Design review: a minibinder for the exodeoxyribonuclease 7 small subunit

The target is the small subunit of bacterial exodeoxyribonuclease 7, an enzyme that degrades single-stranded DNA.

Target sequence: MNKKLKITDEIKKLSFEEALSELEQIVENLERGDIELEDSISIYEKGVILKAHCEDKLKTAKMKIDKIISHPDGDFSSEPLDEI

Starting 92-residue minibinder: MDESFEEKKKKLKALVKEMKKLEKKLESSSDPEAKKEIKAQLKALKKEALKIIKSINFESPSSPSDLKDAIEFLEEFIKILFNLVKEAAKKN

Backbone model:
């Protein structure tokens, strides 16, 4: 319980690119098969949190882009895409 | 090797499409040797897709439409990547 909460807090700080790289690293670690079953469960849980974080970042970015596309002739938003 | 955003988008789309094809082939295969080969191909495509993704500059977008397309391909890539996590975790 405490371990999962700490992992969630750390992952929330990651940029999209950082979180994606960590998810890929988890795939490589699991594909090697050097990991005990209990460690595989913990790593899988980290993967779930990373996936959700990546998807949340992309959802936010899509909403910002959809706002811009919805106003093609209006003021082009000065909002930067600082979270993707 | 200064590829445009559109060229990177095109490459990413092609890579994700091929990865989806191989993922379906992996799920339907019962032969361990075939599965090993398919996994090796997926690993190579995964690394190539990550290289392109890391080279995309999201801080200076070319256009909103191009960014939306790229984000949709990234969503598909993330789903594929997590499916690989699920498969590897079940075997271990």
């Amino acid at each position: 319980m405490n371990k999962k909460l700490k992992i969630t807090d750390e992952i929330k700080k990651l940029s999209f690119e950082e979180a994606l790289s960590e998810l890929e690293q988890i795939v490589e670690n699991l594909e090697r098969g050097d990991i005990e079953l209990e460690d595989s469960i913990s790593i899988y849980e980290k993967g779930v949190i990373l996936k959700a974080h990546c998807e949340d970042k992309l959802k936010t970015a899509k909403m910002k882009i959809d706002k811009i596309i919805s106003h093609p002739d209006g003021d082009f938003s000065s909002e930067p895409l600082d979270e993707i | 090797m200064d590829e445009s955003f559109e060229e990177k988008k095109k490459k990413l789309k092609a890579l994700v499409k091929e990865m989806k094809k191989l993922e379906k082939k992996l799920e339907s295969s019962s032969d361990p040797e075939a599965k090993k080969e398919i996994k090796a191909q997926l690993k190579a495509l995964k690394k190539e897709a990550l290289k392109i993704i890391k080279s995309i500059n999201f801080e200076s977008p070319s256009s909103p439409s191009d960014l939306k397309d790229a984000i949709e391909f990234l969503e598909e890539f993330i789903k594929i990547l997590f499916n690989l996590v699920k498969e590897a975790a079940k075997k271990n």

The site is largely helical. The target's Phe16, Leu20, Val27, Tyr44, Leu58 and Ile65 offer nonpolar surface, bordered by charged residues such as Glu24, Glu31 and Lys62. The binder meets it with its second and third helices. All structures and effects on binding here are computed by a prediction model, not measured. Each mutant is compared with the parent sequence, meaning the best design up to that point.

The first mutant is F58M+L67M+E75K. Binder Phe58 rests on target Ile84, binder Leu67 on target Ile65 and Leu81, and binder Glu75 on target Leu58 while pairing with Lys62. Checked in silico, this looks like a downgrade. No reliable pose emerges. Placing lysine opposite the target's Lys62 may turn attraction into repulsion, though the methionines could also contribute.

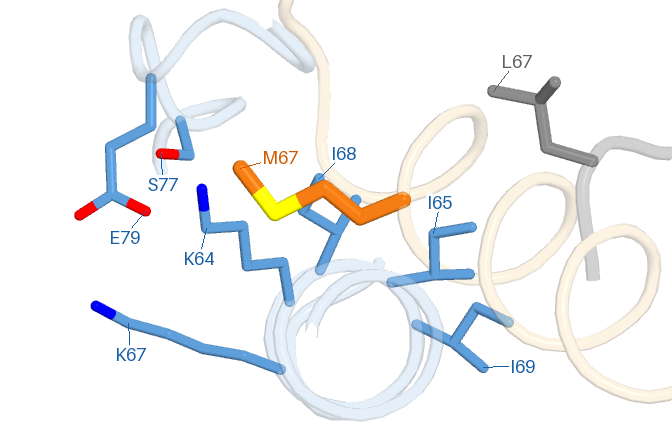
L67M overlaid on the parent's pose near target Ile65, Ile68 and Ile69, with the old side chain gray, the new one orange and target residues blue. These views use one predicted model apiece and draw its polar contacts as dashes; the text goes by what most predictions agree on, which may be fewer bonds.

F58Y+E75L+F82D alters two of the same positions plus binder Phe82, which lies against the target's Tyr44, Gly47, Val48 and Lys51. Relative to the parent sequence, the predicted interaction is weaker. The model cannot place the binder confidently. Removing a salt bridge and putting a charge on a mostly nonpolar patch are both plausible causes.

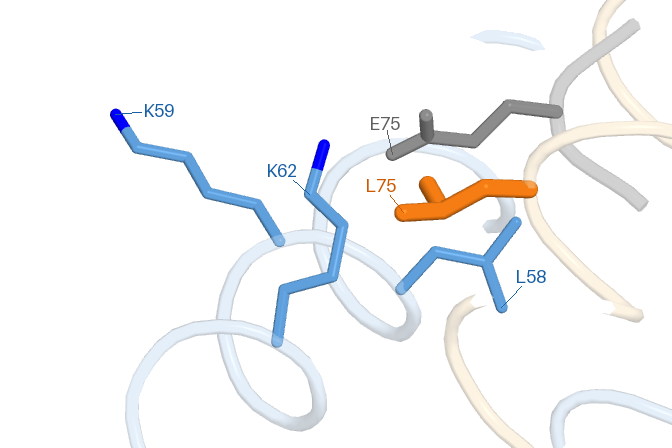
E75L overlaid on the parent's pose, beside target Leu58, Lys59 and Lys62.

V85I enlarges a binder valine that contacts target Ile26, Val27 and Tyr44. Computed binding is essentially unaltered, so valine stays. Isoleucine keeps those partners and also reaches the target's Leu23 and Leu30. There seems to be room for another methylene group, but no reward for it.

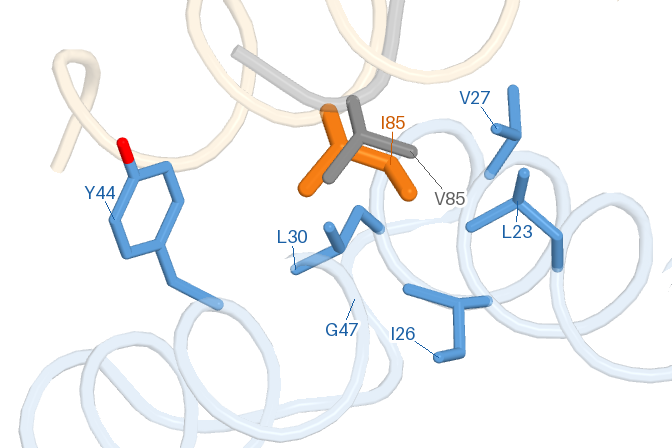
V85I among target Leu23, Ile26, Val27, Leu30 and Tyr44.

In K46I+S65R+F82E, binder Lys46 starts out against target Glu24 and paired with Glu31, binder Ser65 grazes target Ile69, and binder Phe82 covers the target's Tyr44 patch. In silico, the mutant looks like a poorer binder. Its pose is uncertain. An acid replacing Phe82 is again suspect, but so is losing the lysine's charge.

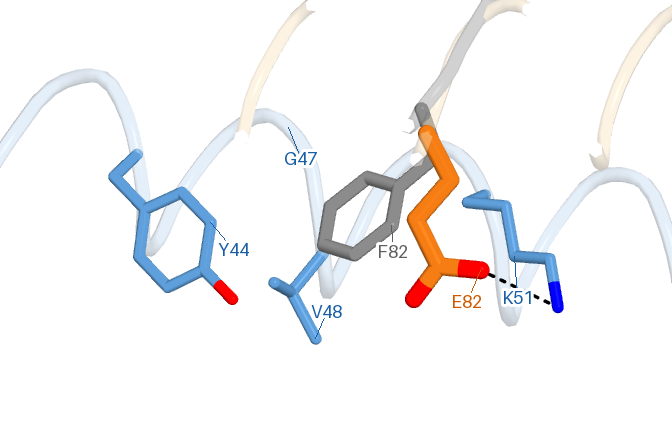
F82E with target Tyr44, Gly47, Val48 and Lys51.

K54N+L74M+L81K changes binder Lys54, which brushes target Ser21, binder Leu74, which sits on target Phe16 and Leu58, and binder Leu81, which meets target Leu23, Glu24 and Val27. The modelled interaction is weaker than the parent's. No dependable pose is found. Burying a lysine at position 81 is probably costly even near a glutamate, although that change is not tested alone.

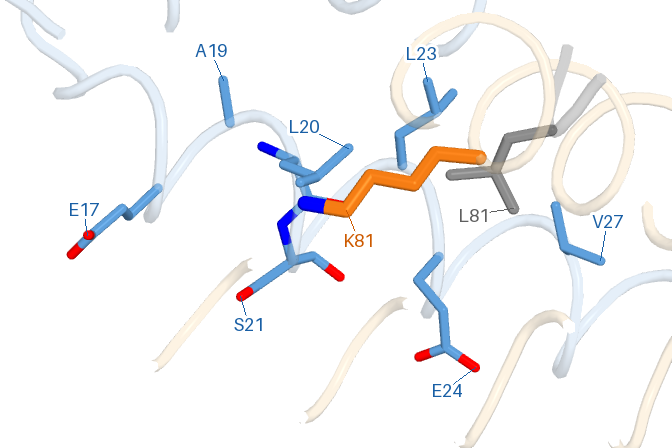
L81K overlaid on the parent's pose, near target Leu20, Leu23, Glu24 and Val27.

K54R+K68V+F77E revisits binder Lys54. It also replaces binder Lys68, which lies along target Ile65 and Ile69 and pairs with Asp66, and binder Phe77, which covers target Leu20. The calculation gives weaker binding. The complex has no trustworthy arrangement. Glutamate would be a poor cover for a leucine, which may explain part of the loss.

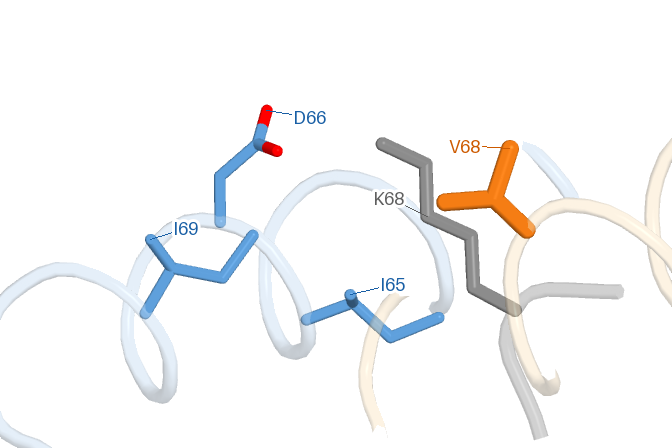
K68V with target Ile65, Asp66 and Ile69.

K68L alone replaces that same binder lysine, the partner of target Asp66. Checked in silico, it looks like a wash, and the parent is kept. Leucine contacts the target's Lys62 and Ile65. The salt bridge appears dispensable, perhaps because nonpolar contact compensates.

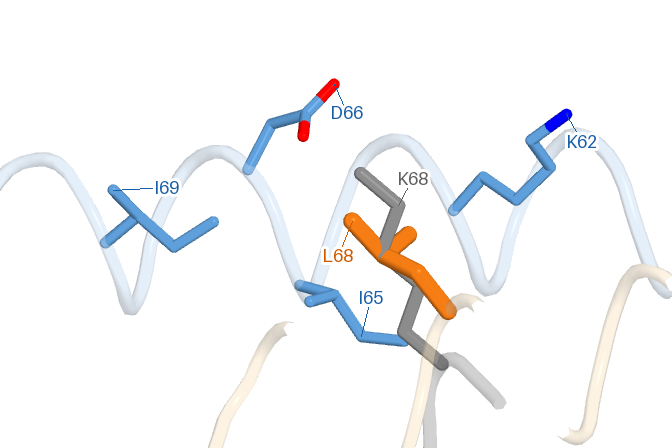
K68L beside target Lys62, Ile65, Asp66 and Ile69.

L50N+F58H+I78R changes binder Leu50, on target Leu20 and Glu24, binder Phe58, on target Ile84, and binder Ile78, on target Phe16, Cys54 and Leu58. Against the parent sequence, the predicted interaction weakens. The model settles on no convincing pose. All three changes add polarity, and a long, charged arginine seems especially hard to fit beside the target's Phe16.

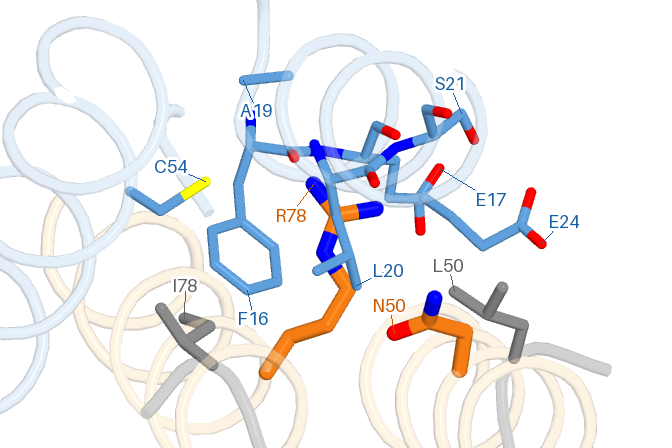
I78R and L50N overlaid on the parent's pose, near target Phe16, Leu20, Glu24 and Cys54.

I78V shortens the binder isoleucine that meets target Phe16, Cys54 and Leu58. Computed binding is much tighter, and this mutant becomes the parent sequence. Valine keeps the target's Phe16 and Cys54, leaves Leu58 and touches Lys51. A smaller nonpolar side chain may let the helix seat more comfortably.

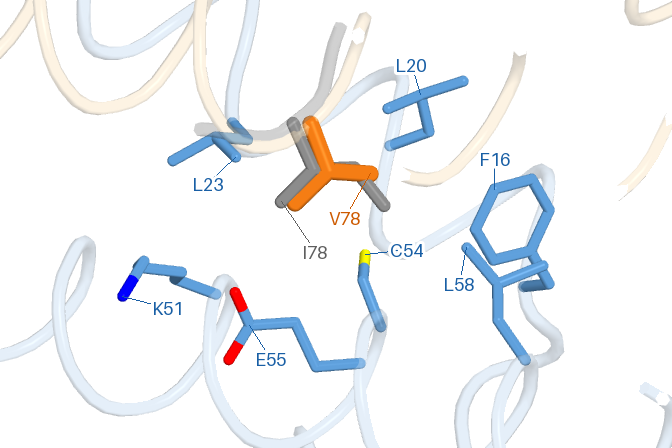
I78V among target Phe16, Lys51, Cys54 and Leu58.

K47H+E75I+F77V changes binder Lys47, which has no consistent target partner, binder Glu75, on target Leu58 and Lys62, and binder Phe77, on target Leu20. In silico, this looks like a major downgrade. His47 makes no steady contact, Ile75 keeps target Leu58 without the salt bridge, and Val77 falls away from target Leu20. Binder Glu72 takes over the pairing with target Lys62, while binder Lys46 loses its bridge to target Glu24. The lost aromatic cover and the rearranged charges could both matter.

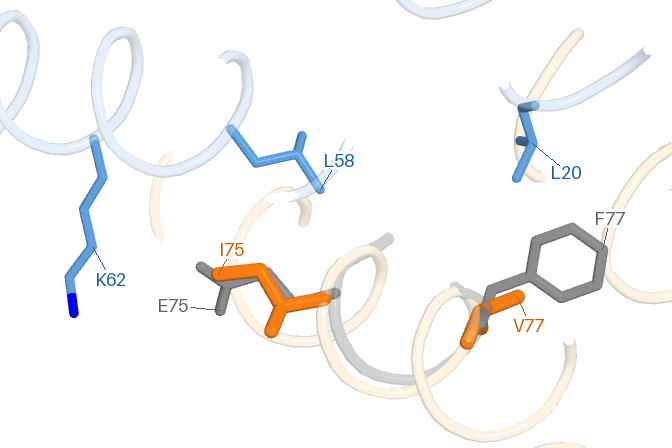
E75I and F77V with target Leu20, Leu58 and Lys62.

F58E replaces a binder phenylalanine that now only grazes target Asp82. Relative to the parent sequence, the interaction is predicted to be weaker. Glu58 finds no lasting partner. Binder Lys39 gains a bridge to target Glu31, but binder Leu50, Ile53 and Leu81 lose contact with target Glu24, Leu20 and Leu23, respectively. This suggests an indirect effect on how the helices sit.

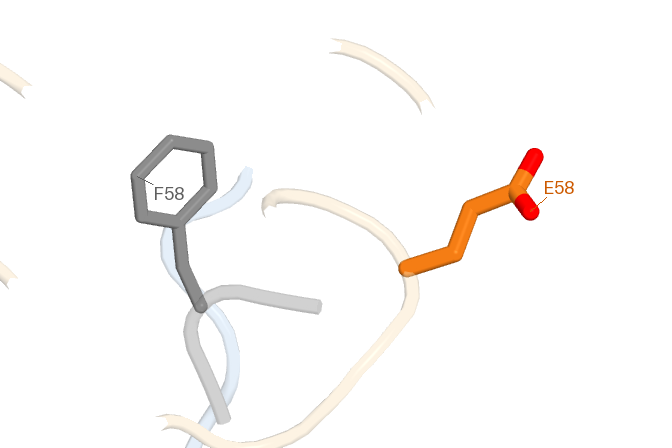
F58E, with the old binder overlaid on the new pose and no target residue close enough to draw.

F58E+P61K+K68L combines that change with replacements of binder Pro61, a loop residue without steady target contact, and binder Lys68, now against target Lys62 and paired with Asp66. The calculation gives much tighter binding, and all three changes enter the parent sequence. Glu58 brushes target Pro80, Lys61 has no regular partner, and Leu68 rests on target Ile65. Along the second helix, binder Lys39 pairs with target Glu31, binder Lys46 shifts its packing from target Glu24 to Leu20, and binder Leu50 moves from those two to target Glu17. F58E alone was unfavorable and K68L was neutral on the starting design, so the gain could come from P61K or from the combination.

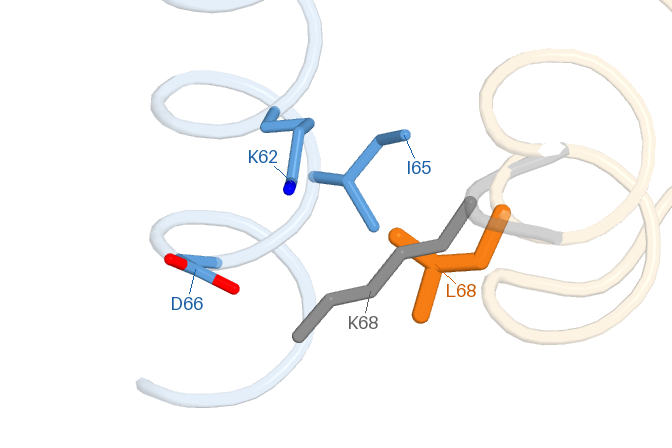
K68L with target Lys62, Ile65 and Asp66.

K10A+P64G+A89L changes binder Lys10, which has no steady target contact, binder Pro64, on target Ile69, and binder Ala89, on target Tyr44. Checked in silico, it looks like a steep downgrade. Ala10 stays out of contact, Gly64 only skims target Ile65 and Ile69, and Leu89 spreads over target Leu30, Ser40 and Tyr44. Binder Val85 loses target Tyr44, and binder Ile53 displaces Asn57 on target Ile84. Leucine may crowd its neighbor, or glycine may loosen the start of the third helix.

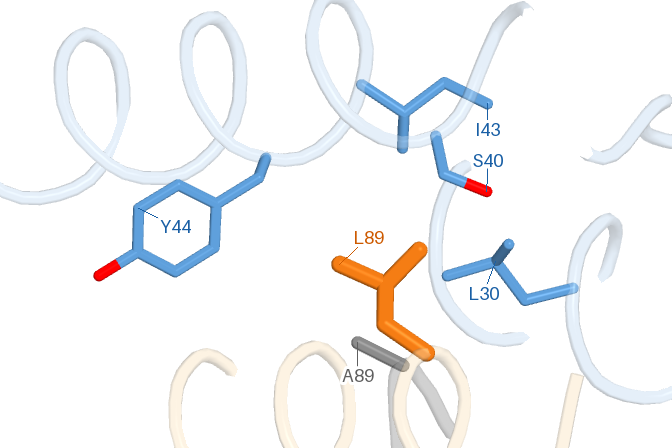
A89L beside target Leu30, Ser40, Ile43 and Tyr44.

K43R replaces a binder lysine paired with target Glu28. The predicted interaction is neither stronger nor weaker, and lysine is retained. Arginine makes only glancing contact with target Glu24, so the original pairing seems not to be essential.

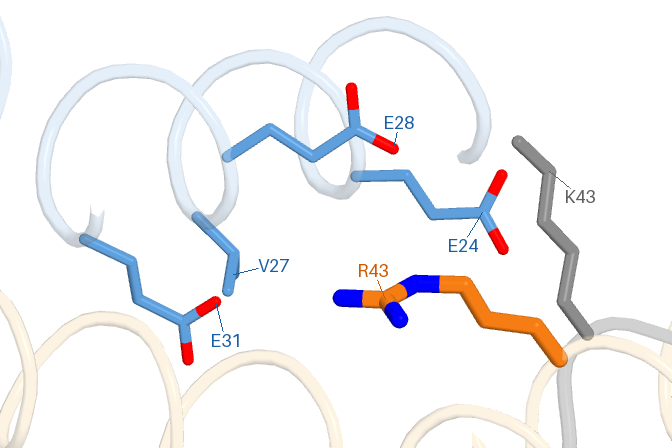
K43R near target Glu24, Val27, Glu28 and Glu31.

F77Y adds a hydroxyl to the binder ring covering target Leu20. Computed binding is far weaker. Tyrosine keeps that contact and hydrogen-bonds to target Glu24, which binder Lys43 now also touches. However, binder Leu81 loses target Leu20 and binder Asn57 loses target Ile84. Accommodating the hydroxyl probably costs more in packing than the hydrogen bond returns.

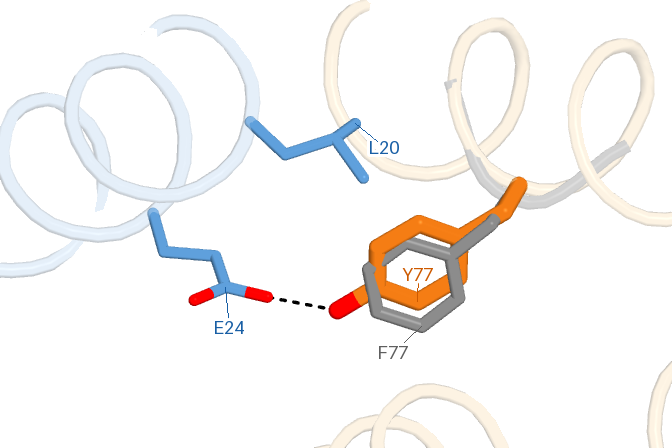
F77Y with target Leu20 and Glu24.

V85T changes the binder valine that now sits on target Ile26 and Tyr44. In silico, it looks like a much poorer binder. Threonine retains only Tyr44. Binder Ala88 gains target Glu31, while binder Asn57 and Leu67 lose target Ile84 and Leu81, respectively. Since threonine resembles valine in shape and isoleucine was tolerated earlier, polarity is the likely problem.

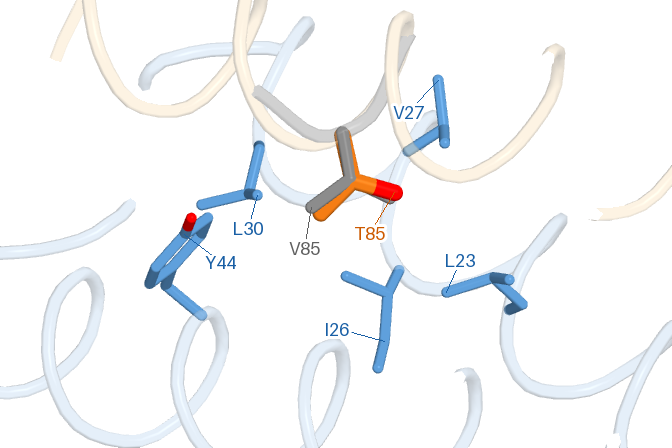
V85T among target Leu23, Ile26, Val27, Leu30 and Tyr44.

A34E+K36R+S62E changes two binder residues in the second helix and one in a loop, none in steady contact with the target. Relative to the parent sequence, the modelled interaction is far weaker. The replacements find no partners either. Binder Pro64 gains target Ile68 and binder Ala88 gains target Glu31, while binder Asn57 loses target Ile84. These shifts do not explain so large a drop.

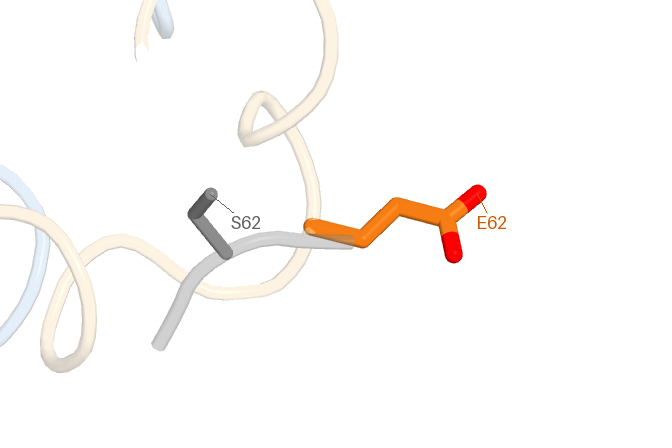
S62E, with the old binder overlaid on the new pose and no target residue within drawing range.

In N57Y+P64M+L81H, binder Asn57 starts against target Pro80, Leu81 and Ile84, hydrogen-bonded to the backbone of that leucine. Binder Pro64 touches target Ile69, and the binder's own Leu81 meets target Leu20, Leu23 and Glu24. The calculation gives much weaker binding. No credible pose remains. Losing the backbone hydrogen bond or putting histidine into a nonpolar contact could each be responsible.

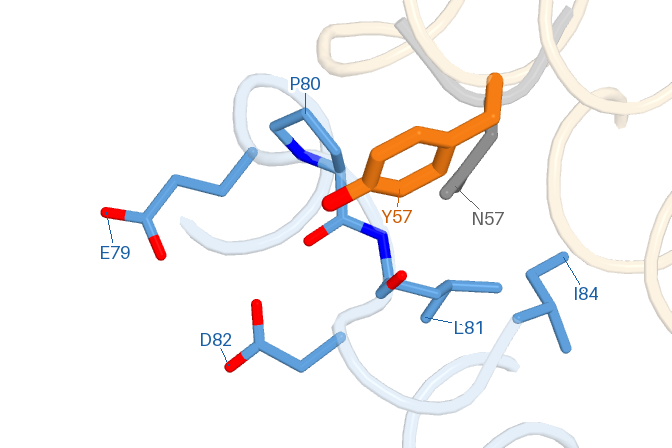
N57Y overlaid on the parent's pose, near target Pro80, Leu81, Asp82 and Ile84.

E23I replaces a glutamate in the binder's first helix that has no regular target contact. Checked in silico, it looks like a large downgrade. Isoleucine makes no steady contact either, and binder Leu67 loses target Leu81. The contacts leave the size of this effect unexplained.

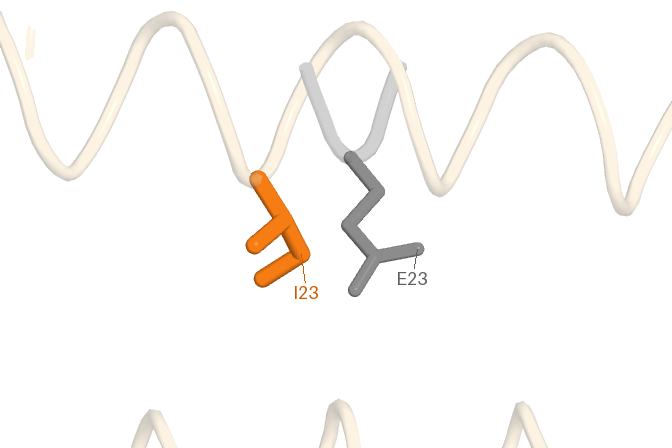
E23I, with no target residue near enough to show.

The best design overall is the starting sequence with F58E+P61K+K68L+I78V. It is predicted to bind far better than the start, and its modelled interface is confident.

Final sequence: MDESFEEKKKKLKALVKEMKKLEKKLESSSDPEAKKEIKAQLKALKKEALKIIKSINEESKSSPSDLLDAIEFLEEFVKILFNLVKEAAKKN

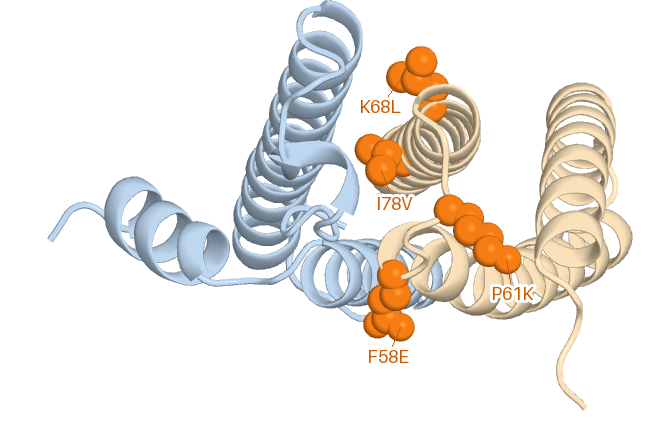
The final complex, with the target pale blue, the binder pale orange and the side chains that differ from the start as orange spheres.

The predictions favor a closely fitted nonpolar face on the binder's third helix. The clearest preferences are valine over isoleucine at 78, against target Phe16 and Cys54; phenylalanine over tyrosine at 77, against target Leu20; and valine or isoleucine at 85, against target Ile26 and Tyr44. Binder Leu67, Ile71, Leu74, Leu81 and Phe82 fill out this face, though none is tested singly.

Around it, the favored design pairs binder Glu75 with target Lys62, sets binder Lys39, Lys43 and Lys46 against target Glu31, Glu28 and Glu24, and holds the target's C-terminal loop with binder Asn57. Arginine is tolerated at 43. Binder Glu58, Lys61 and Leu68 are best carried as a set.

The predictions argue against hydroxyls at binder positions 77 and 85 and, less directly, against charged or polar residues at 78, 81 and 82 or removal of Glu75. They also caution against treating extra contacts as an improvement, or positions outside the interface, such as binder Glu23, as free to change.